# Substitutions in a minibinder against KdsC

The target is 3-deoxy-D-manno-octulosonate 8-phosphate phosphatase KdsC from Alphaproteobacteria, possibly one domain of it: MIRLFALDVDGVLTDGTLHYGADGEVLKAFNAKDGLGLSLLMKAGVHVAVISGRSSPALLRRLDDLGIRHHRLGTTAKNAALEDVCACLDLGFEDCAFMGDDLVDLDVMRAVAYAMAPSDAVSDVKAMADFVTDLPGGRGAVREAAEHIAARNGLTLADFASDARRVSQ

The starting design is a 69-residue minibinder: MRELLKLPVDEKAKYIKRNLPPEERRRFFRGVRQVSKEPPEEQERLFILLLDFFIERNVIRLEREAERQ

Here is the predicted structure of the unmutated complex.
């Protein structure tokens, strides 16, 4: 049973495009279907964590809007970051899925029970993954992964969408 | 055993996830947690050692089971 879904941001929640201005990254483009997928997955009892080498005001606002309380941003030490989240949740790497798209994700993907990648991930990353989505990063891959995790846990995400307690996209 | 120890890291990781019995799988992931706490420059080396350790234990276990049959 997967109890924690941890994921990268750039190339996973986004299409990998970095929107730079003179003062650094100015915005990120997120997919609404991915957001609802994560919100429903959390309502279904699966924890969600975001682990990224980058941080930005846009990312922090998006995570807050989705109610994603567990994140480790601005770090390339992704195995240590995941361990920190697991410690907070009293979980282990055997409880984790990790979705990554590039070579910096390989070490943590090797270490988790279930490794996932979007369709447009780097070829070495797709080869390591236990599951590769049909949809690309930033364009529904995370929604597809969330549905897949729910199915592996014997759940259907749509069952959590039907009442007034609907969560953010 | 020697064939498995020559596998690339990715294939060793997949072997471990697919072939360890539940108690050994728990011990492996406990080891993974300890490796993740080590200095970053040591983590790759220690993870490979961990993979090889559990692969060897599993092969020895299977050989002993086969001899008893």

The target site combines helical residues, including Asn79, Glu83, Phe93, Arg110 and Met128, with loop residues such as Val112 and Ala113. Initially, binder helix 2 lies against target Arg110 and Met128, helix 3 covers target Glu83 and Phe93, and helix 4 reaches target Arg110 and Ala111.

None of these binders has been made or assayed; all structures and outcomes are computed. Each mutant is built on and compared with the template, the best design so far. Substitutions are always in the binder.

## Isoleucine 16 to valine

Q: What does changing isoleucine 16 to valine do in helix 2?

A: Predicted affinity is much higher. Neither side chain makes a lasting contact with the target, but nearby binder Arg18 gains a salt bridge to target Asp130. The smaller residue may let the helix settle differently. This mutant becomes the template.

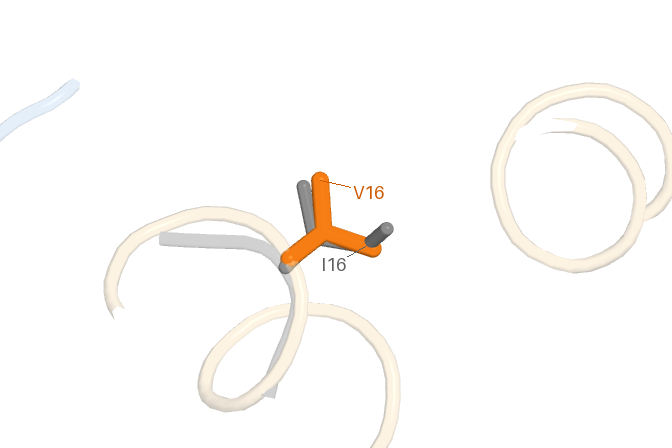
Isoleucine 16 to valine, with the old side chain gray and the new one orange; target residues, blue in close-ups, are too distant to appear here. Dashes in these pictures mark polar contacts in a single prediction; the text follows the consensus of the predictions, so the two can differ.

## Aspartate 10 to isoleucine, phenylalanine 29 to tyrosine

Q: How does aspartate 10 to isoleucine fare alongside phenylalanine 29 to tyrosine?

A: The modelled interface deteriorates sharply. Binder Ile10 still rests against target Met128 but cannot keep aspartate's salt bridge to target Arg110. In helix 3, Tyr29 retains phenylalanine's partners. Target Arg110 now pairs with binder Glu44, and target Asp130 switches from binder Arg18 to Lys17. The missing charge is a plausible cause, although the added hydroxyl may also matter.

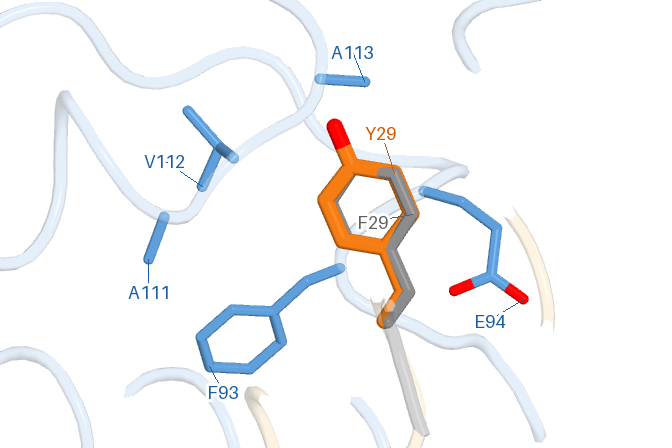
Phenylalanine 29 to tyrosine beside target Phe93, Glu94, Val112 and Ala113.

## Lysine 14 to tyrosine, arginine 33 to alanine

Q: What follows from lysine 14 to tyrosine with arginine 33 to alanine?

A: This is a far poorer predicted binder, with no reliable placement on the target. In the template, Lys14 hydrogen-bonds to the backbone of target Ala127 and touches target Met128, while binder Arg33 lies against target Glu83. Both substitutions remove a flexible, positive side chain, and either could be responsible.

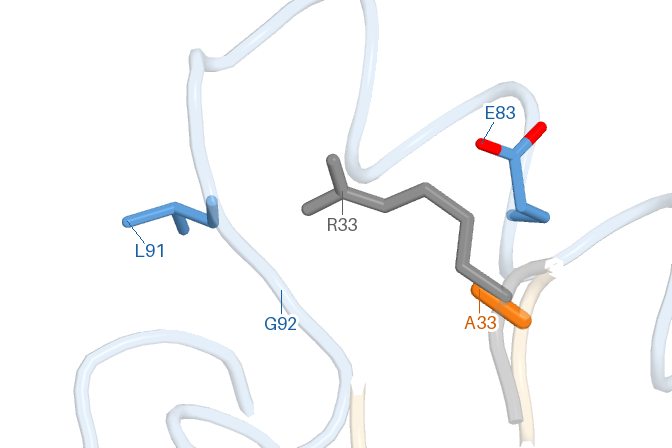
Arginine 33 to alanine near target Glu83, Leu91 and Gly92.

## Arginine 33 to lysine, glutamine 43 to serine

Q: What is the effect of arginine 33 to lysine plus glutamine 43 to serine?

A: The pair is predicted to strengthen binding. Binder Lys33 stays against target Glu83 and forms a salt bridge that the template's arginine lacks. Ser43 in helix 4, like the glutamine, only grazes target Asn79. Binder Ser36 gains a backbone hydrogen bond with target Ala80 and contact with target Phe93, and binder Pro40 meets target Ala77, while some packing on target Ala111 and Val112 goes. The new contacts may outweigh those losses, though neither substitution can be credited alone. Both enter the template.

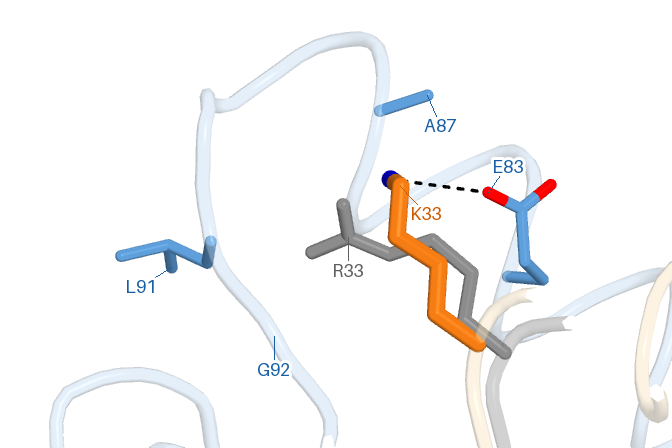
Arginine 33 to lysine with target Glu83, Ala87, Leu91 and Gly92.

## Lysine 14 to arginine, serine 43 to glutamine

Q: How does the template respond to lysine 14 to arginine and serine 43 to glutamine?

A: Predicted affinity is much lower. Binder Arg14 keeps the hydrogen bond to target Ala127 and trades packing on target Met128 for a bond to its backbone. Binder Gln43 hardly reaches target Asn79. Although binder Val32 regains target Ala111, binder Ala13, Ser36 and Pro40 lose their respective contacts with target Arg110, Ala80 and Ala77, suggesting a looser fit.

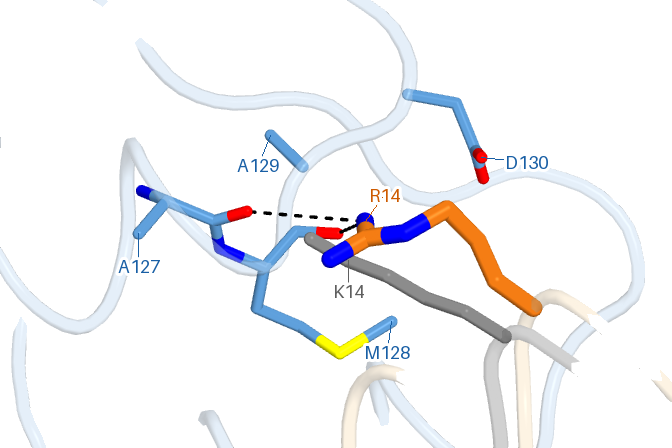
Lysine 14 to arginine beside target Ala127, Met128, Ala129 and Asp130.

## Lysine 14 to arginine, serine 43 to glutamine, leucine 51 to alanine

Q: What happens when lysine 14 to arginine and serine 43 to glutamine come with leucine 51 to alanine?

A: The modelled interface improves. Binder Arg14 again bonds to the backbone of target Ala127 and Met128, but binder Gln43 now hydrogen-bonds to target Asn79 and lies against it and target Asp107. Binder Glu44 gains a salt bridge to target Arg110.

Only position 51 distinguishes this mutant from the previous one, so alanine makes the difference in this setting. Neither it nor leucine holds a target contact; reduced bulk may let helix 4 sit more favorably. All three substitutions join the template.

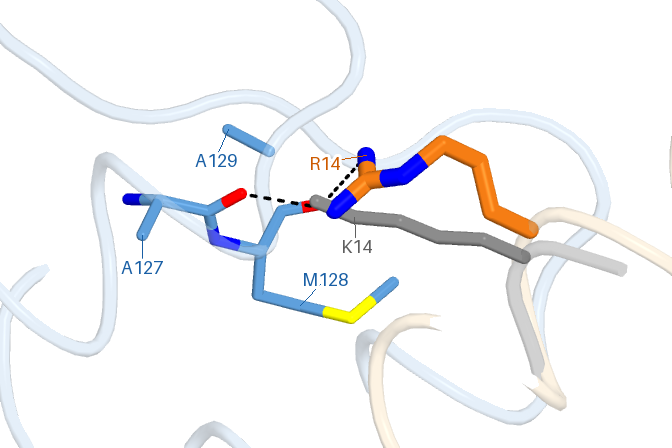
Lysine 14 to arginine next to target Ala127, Met128 and Ala129.

## Lysine 17 to arginine, phenylalanine 29 to serine

Q: What comes of lysine 17 to arginine together with phenylalanine 29 to serine?

A: They are predicted to weaken binding greatly. The template's Lys17 hydrogen-bonds to the backbone of target Met109, Arg110 and Val112, and its Phe29 lies against target Phe93, Glu94 and Ala113. The mutant docks differently, with neither replacement engaged. Arginine may fit the backbone site poorly, or the lost ring may be decisive.

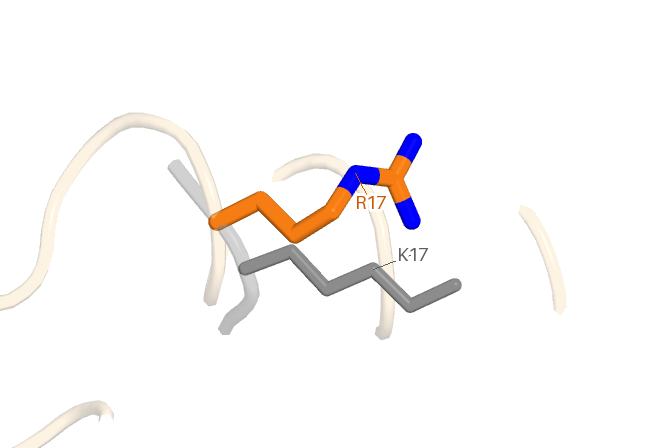
Lysine 17 to arginine, with the old binder superimposed on the new pose and no target residue near enough to draw.

## Aspartate 10 to glycine, serine 36 to glutamine, proline 40 to tryptophan

Q: How do aspartate 10 to glycine, serine 36 to glutamine and proline 40 to tryptophan act together?

A: The result is a much poorer predicted binder. Its Gly10 has no salt bridge to target Arg110. Its Gln36 keeps target Phe93 but loses target Asn79 and Ala80, and its Trp40 gives up target Ala77 to skim target Asp107. New contacts from binder Arg14 and Lys17 apparently cannot offset losses spread across the interface.

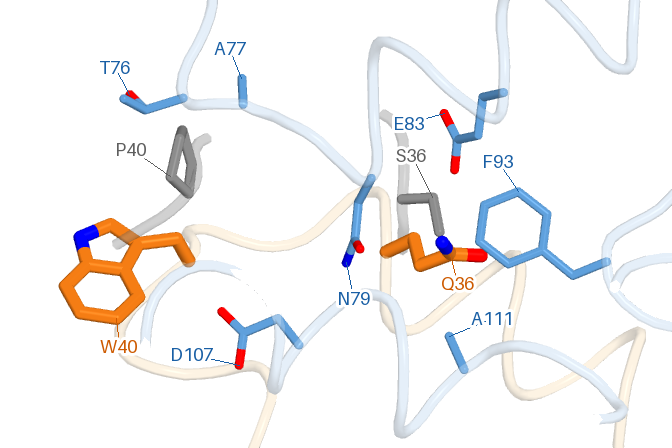
Serine 36 to glutamine and proline 40 to tryptophan among target Ala77, Asn79, Phe93 and Asp107.

## Serine 36 to arginine

Q: What does serine 36 to arginine do by itself?

A: Predicted affinity is far lower, and no dependable complex emerges. Binder Ser36 sits against target Asn79 and Phe93, with its backbone bonded to that of target Ala80. So close an approach probably leaves little room for arginine.

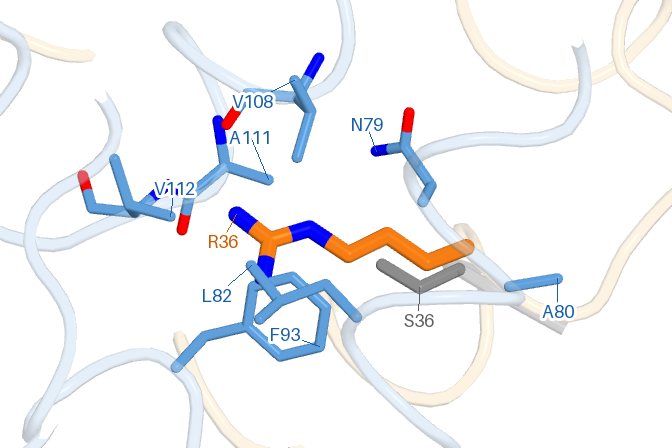
Serine 36 to arginine, overlaid on the template's pose near target Asn79, Ala80 and Phe93.

## Lysine 17 to valine

Q: How does lysine 17 to valine compare with the template?

A: It is predicted to weaken binding severely, leaving the binder's position uncertain. Lysine's amino group suits the backbone carbonyls of target Met109, Arg110 and Val112. Valine's short side chain cannot donate hydrogen bonds, which likely explains the loss.

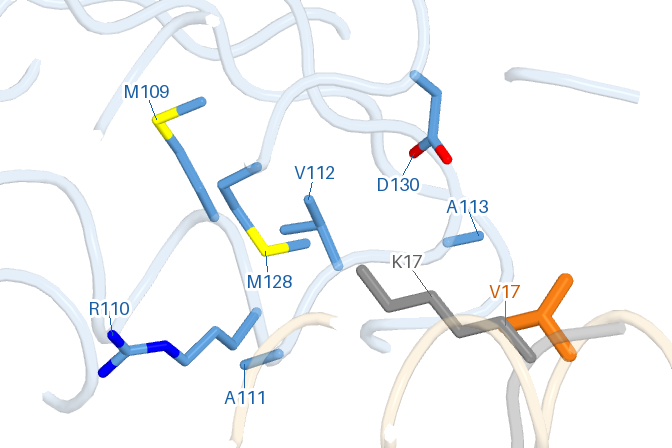
Lysine 17 to valine, placed in the template's pose beside target Met109, Arg110 and Val112.

## Arginine 14 to lysine, phenylalanine 29 to glutamine, glutamate 44 to aspartate

Q: What results from arginine 14 to lysine, phenylalanine 29 to glutamine and glutamate 44 to aspartate?

A: The modelled interface deteriorates greatly. The binder shifts, and these positions lose, respectively, the backbone bonds to target Ala127 and Met128, the packing around target Phe93, and the salt bridge to target Arg110. Binder Glu44 sits near the like charge of target Asp107 in the template, but any relief of that repulsion seems insufficient.

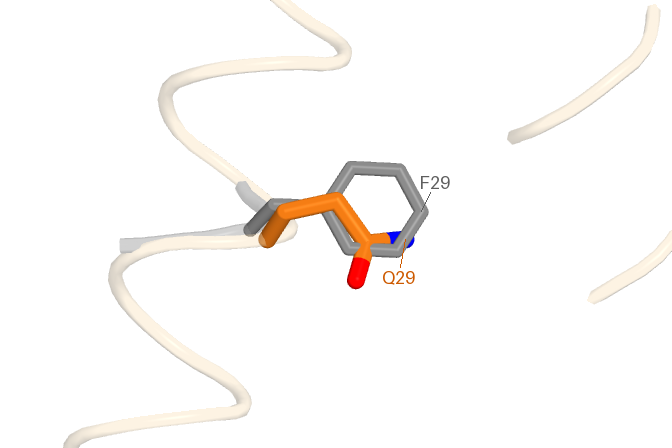
Phenylalanine 29 to glutamine, with the old binder overlaid on the new pose and no target residue within drawing range.

## Aspartate 10 to valine, lysine 17 to isoleucine, glutamine 43 to tyrosine

Q: Where do aspartate 10 to valine, lysine 17 to isoleucine and glutamine 43 to tyrosine lead?

A: They give a far poorer predicted binder without a trustworthy docking. More hydrophobic residues replace the polar partners of target Arg110, the target backbone around Met109, and target Asn79. The earlier valine mutant suggests that losing binder Lys17 could suffice, but the effects are not separated here.

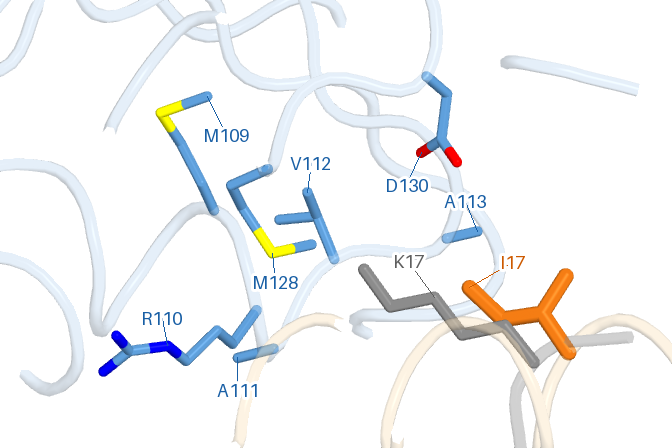
Lysine 17 to isoleucine, superimposed on the template's pose near target Met109, Arg110 and Val112.

## Alanine 13 to leucine

Q: What is the consequence of alanine 13 to leucine?

A: Predicted affinity is much lower, and the mutant cannot be placed with confidence. Binder Ala13 nestles against target Arg110. A larger side chain may push helix 2 away and disrupt the polar contacts on either side.

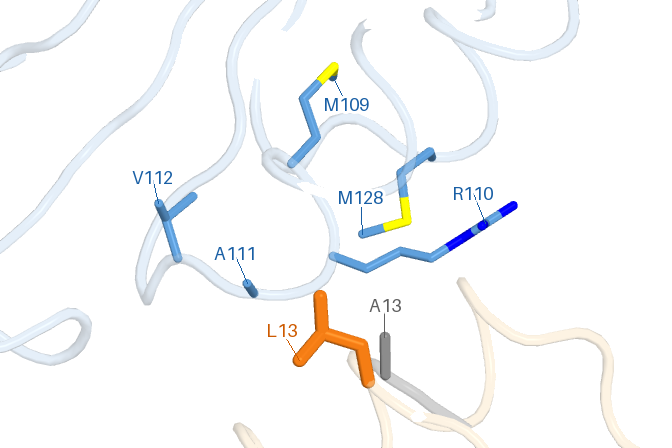
Alanine 13 to leucine, set into the template's pose beside target Met109, Arg110 and Met128.

## Arginine 25 to tyrosine, valine 32 to leucine, glutamine 43 to glutamate

Q: How does a mutant with arginine 25 to tyrosine, valine 32 to leucine and glutamine 43 to glutamate fare?

A: It is a much poorer predicted binder, and its arrangement is unclear. The template's Arg25 only brushes target Glu94 and Ala113, whereas its Val32 fits against target Phe93 and Ala111, where leucine might crowd. Glutamate would replace the amide that bonds to target Asn79 with a negative charge beside target Asp107. Any of the three may contribute.

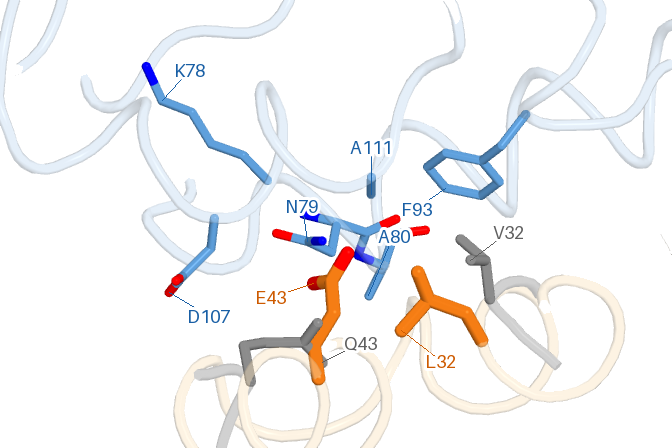
Glutamine 43 to glutamate and valine 32 to leucine, overlaid on the template's pose with target Asn79, Phe93, Asp107 and Ala111.

## Lysine 17 to methionine, arginine 18 to glycine

Q: What do lysine 17 to methionine and arginine 18 to glycine bring about?

A: Together they are predicted to weaken binding greatly, and no convincing complex forms. Methionine approaches lysine's length but lacks the amino group that bonds to the target backbone. Glycine removes the salt bridge to target Asp130 and may also loosen helix 2.

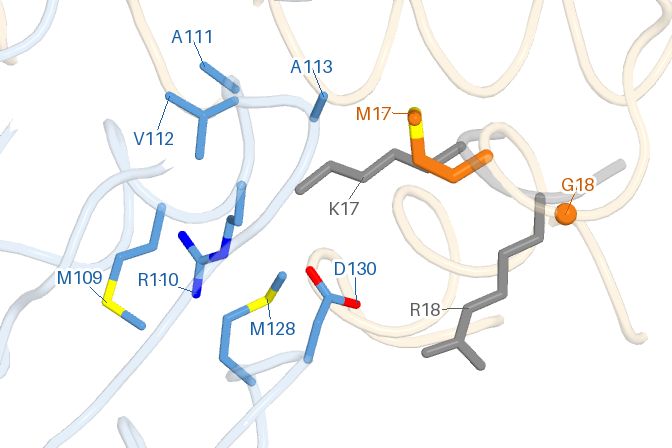
Lysine 17 to methionine and arginine 18 to glycine, placed in the template's pose near target Met109, Val112 and Asp130.

## Serine 36 to tyrosine

Q: How does serine 36 to tyrosine affect the design?

A: Predicted affinity is far lower, with no reliable binding mode. A ring could in principle stack on target Phe93, but its bulk probably prevents the close approach serine makes to target Asn79 and Ala80.

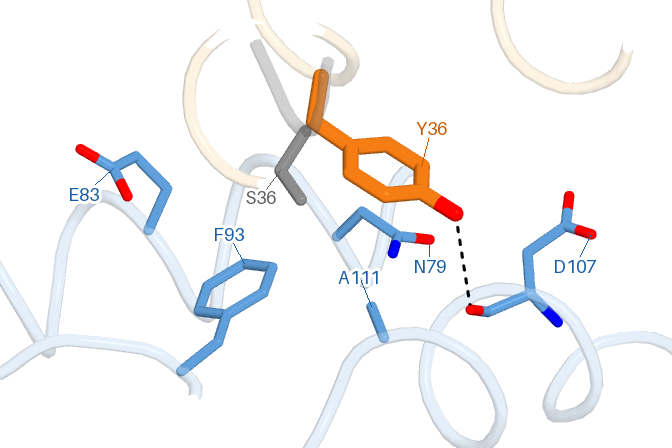
Serine 36 to tyrosine among target Asn79, Glu83, Phe93 and Ala111.

## Serine 36 to alanine

Q: What happens on changing serine 36 to alanine?

A: The modelled interface deteriorates severely. The binder sits differently, and its Ala36 keeps none of serine's contacts with target Asn79, Ala80 and Phe93. Size alone therefore cannot explain this position. The hydroxyl seems to matter, but the contacts do not show why, since the bond to target Ala80 uses only backbone atoms.

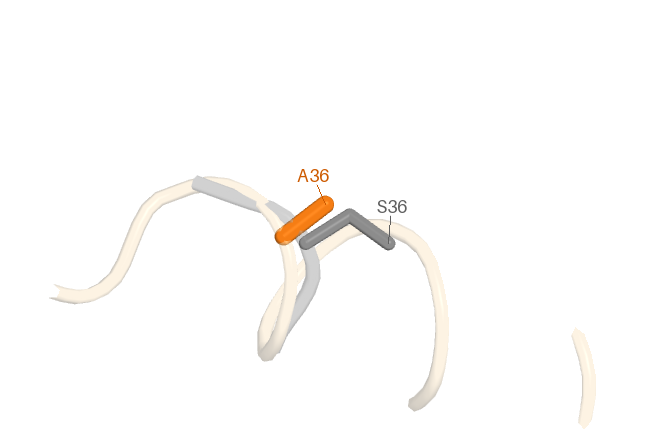
Serine 36 to alanine, with the old binder aligned to the new pose and no target residue close enough to show.

## Arginine 14 to valine, lysine 17 to glutamate, phenylalanine 29 to valine

Q: What is the outcome of arginine 14 to valine, lysine 17 to glutamate and phenylalanine 29 to valine?

A: This mutant is a far poorer predicted binder. It adopts another orientation in which none of the new residues holds the target. Valine and glutamate cannot replace the donors that face the target's backbone carbonyls, and valine offers target Phe93 less surface than a ring does. These losses may compound one another.

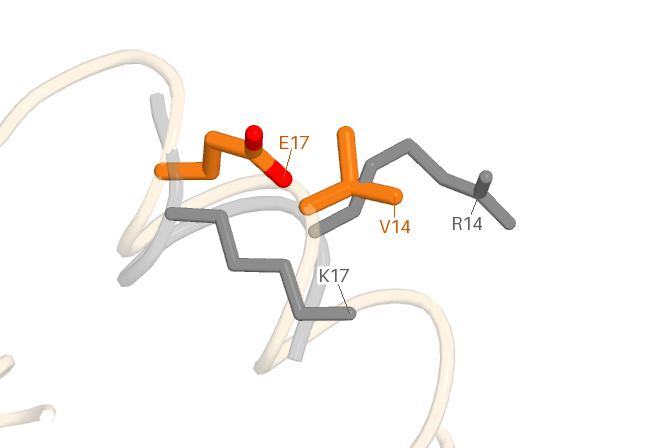
Lysine 17 to glutamate and arginine 14 to valine, with the old binder superimposed on the new pose and no target residue nearby to draw.

## The best design

The best design carries lysine 14 to arginine, isoleucine 16 to valine, arginine 33 to lysine and leucine 51 to alanine, with its original Gln43 restored. Its predicted affinity is much higher than the starting design's, and its interface is modelled with confidence.

Its sequence is: MRELLKLPVDEKARYVKRNLPPEERRRFFRGVKQVSKEPPEEQERLFILLADFFIERNVIRLEREAERQ

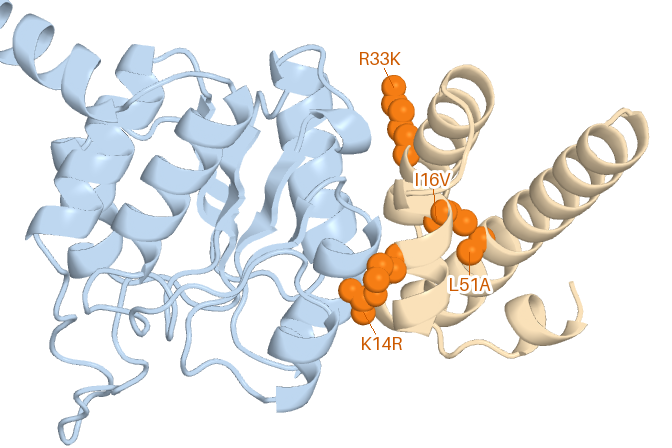
The whole final complex, with the target pale blue, the binder pale orange and side chains that differ from the start as orange spheres.

## What this target wants from a binder

On binder helix 2, the predictions favor long, positive hydrogen-bond donors facing the target backbone: Lys17 at target Met109, Arg110 and Val112, and arginine or lysine at position 14, depending on context, at target Ala127. Around them, binder Asp10 and Arg18 pair with target Arg110 and Asp130, and binder position 13 does better as alanine than as leucine.

On helix 3, the favored design sets hydrophobic Phe29 and Val32 against target Phe93, its Lys33 beside target Glu83, and its Ser36 at the close approach to target Asn79 and Ala80. Helix 4 offers neutral, polar Gln43 to target Asn79 and acidic Glu44 to target Arg110. Many of these preferences rest on combined substitutions; the direct evidence at the interface is for binder Ala13, Lys17 and Ser36.

The predictions argue against enlarging binder Ala13, removing the amino group of Lys17, or replacing Ser36 even with alanine, and every mutant that alters Phe29 fares poorly. They favor smaller hydrophobic residues at binder positions 16 and 51, the latter seen only with Arg14 and Gln43, even though neither position steadily touches the target.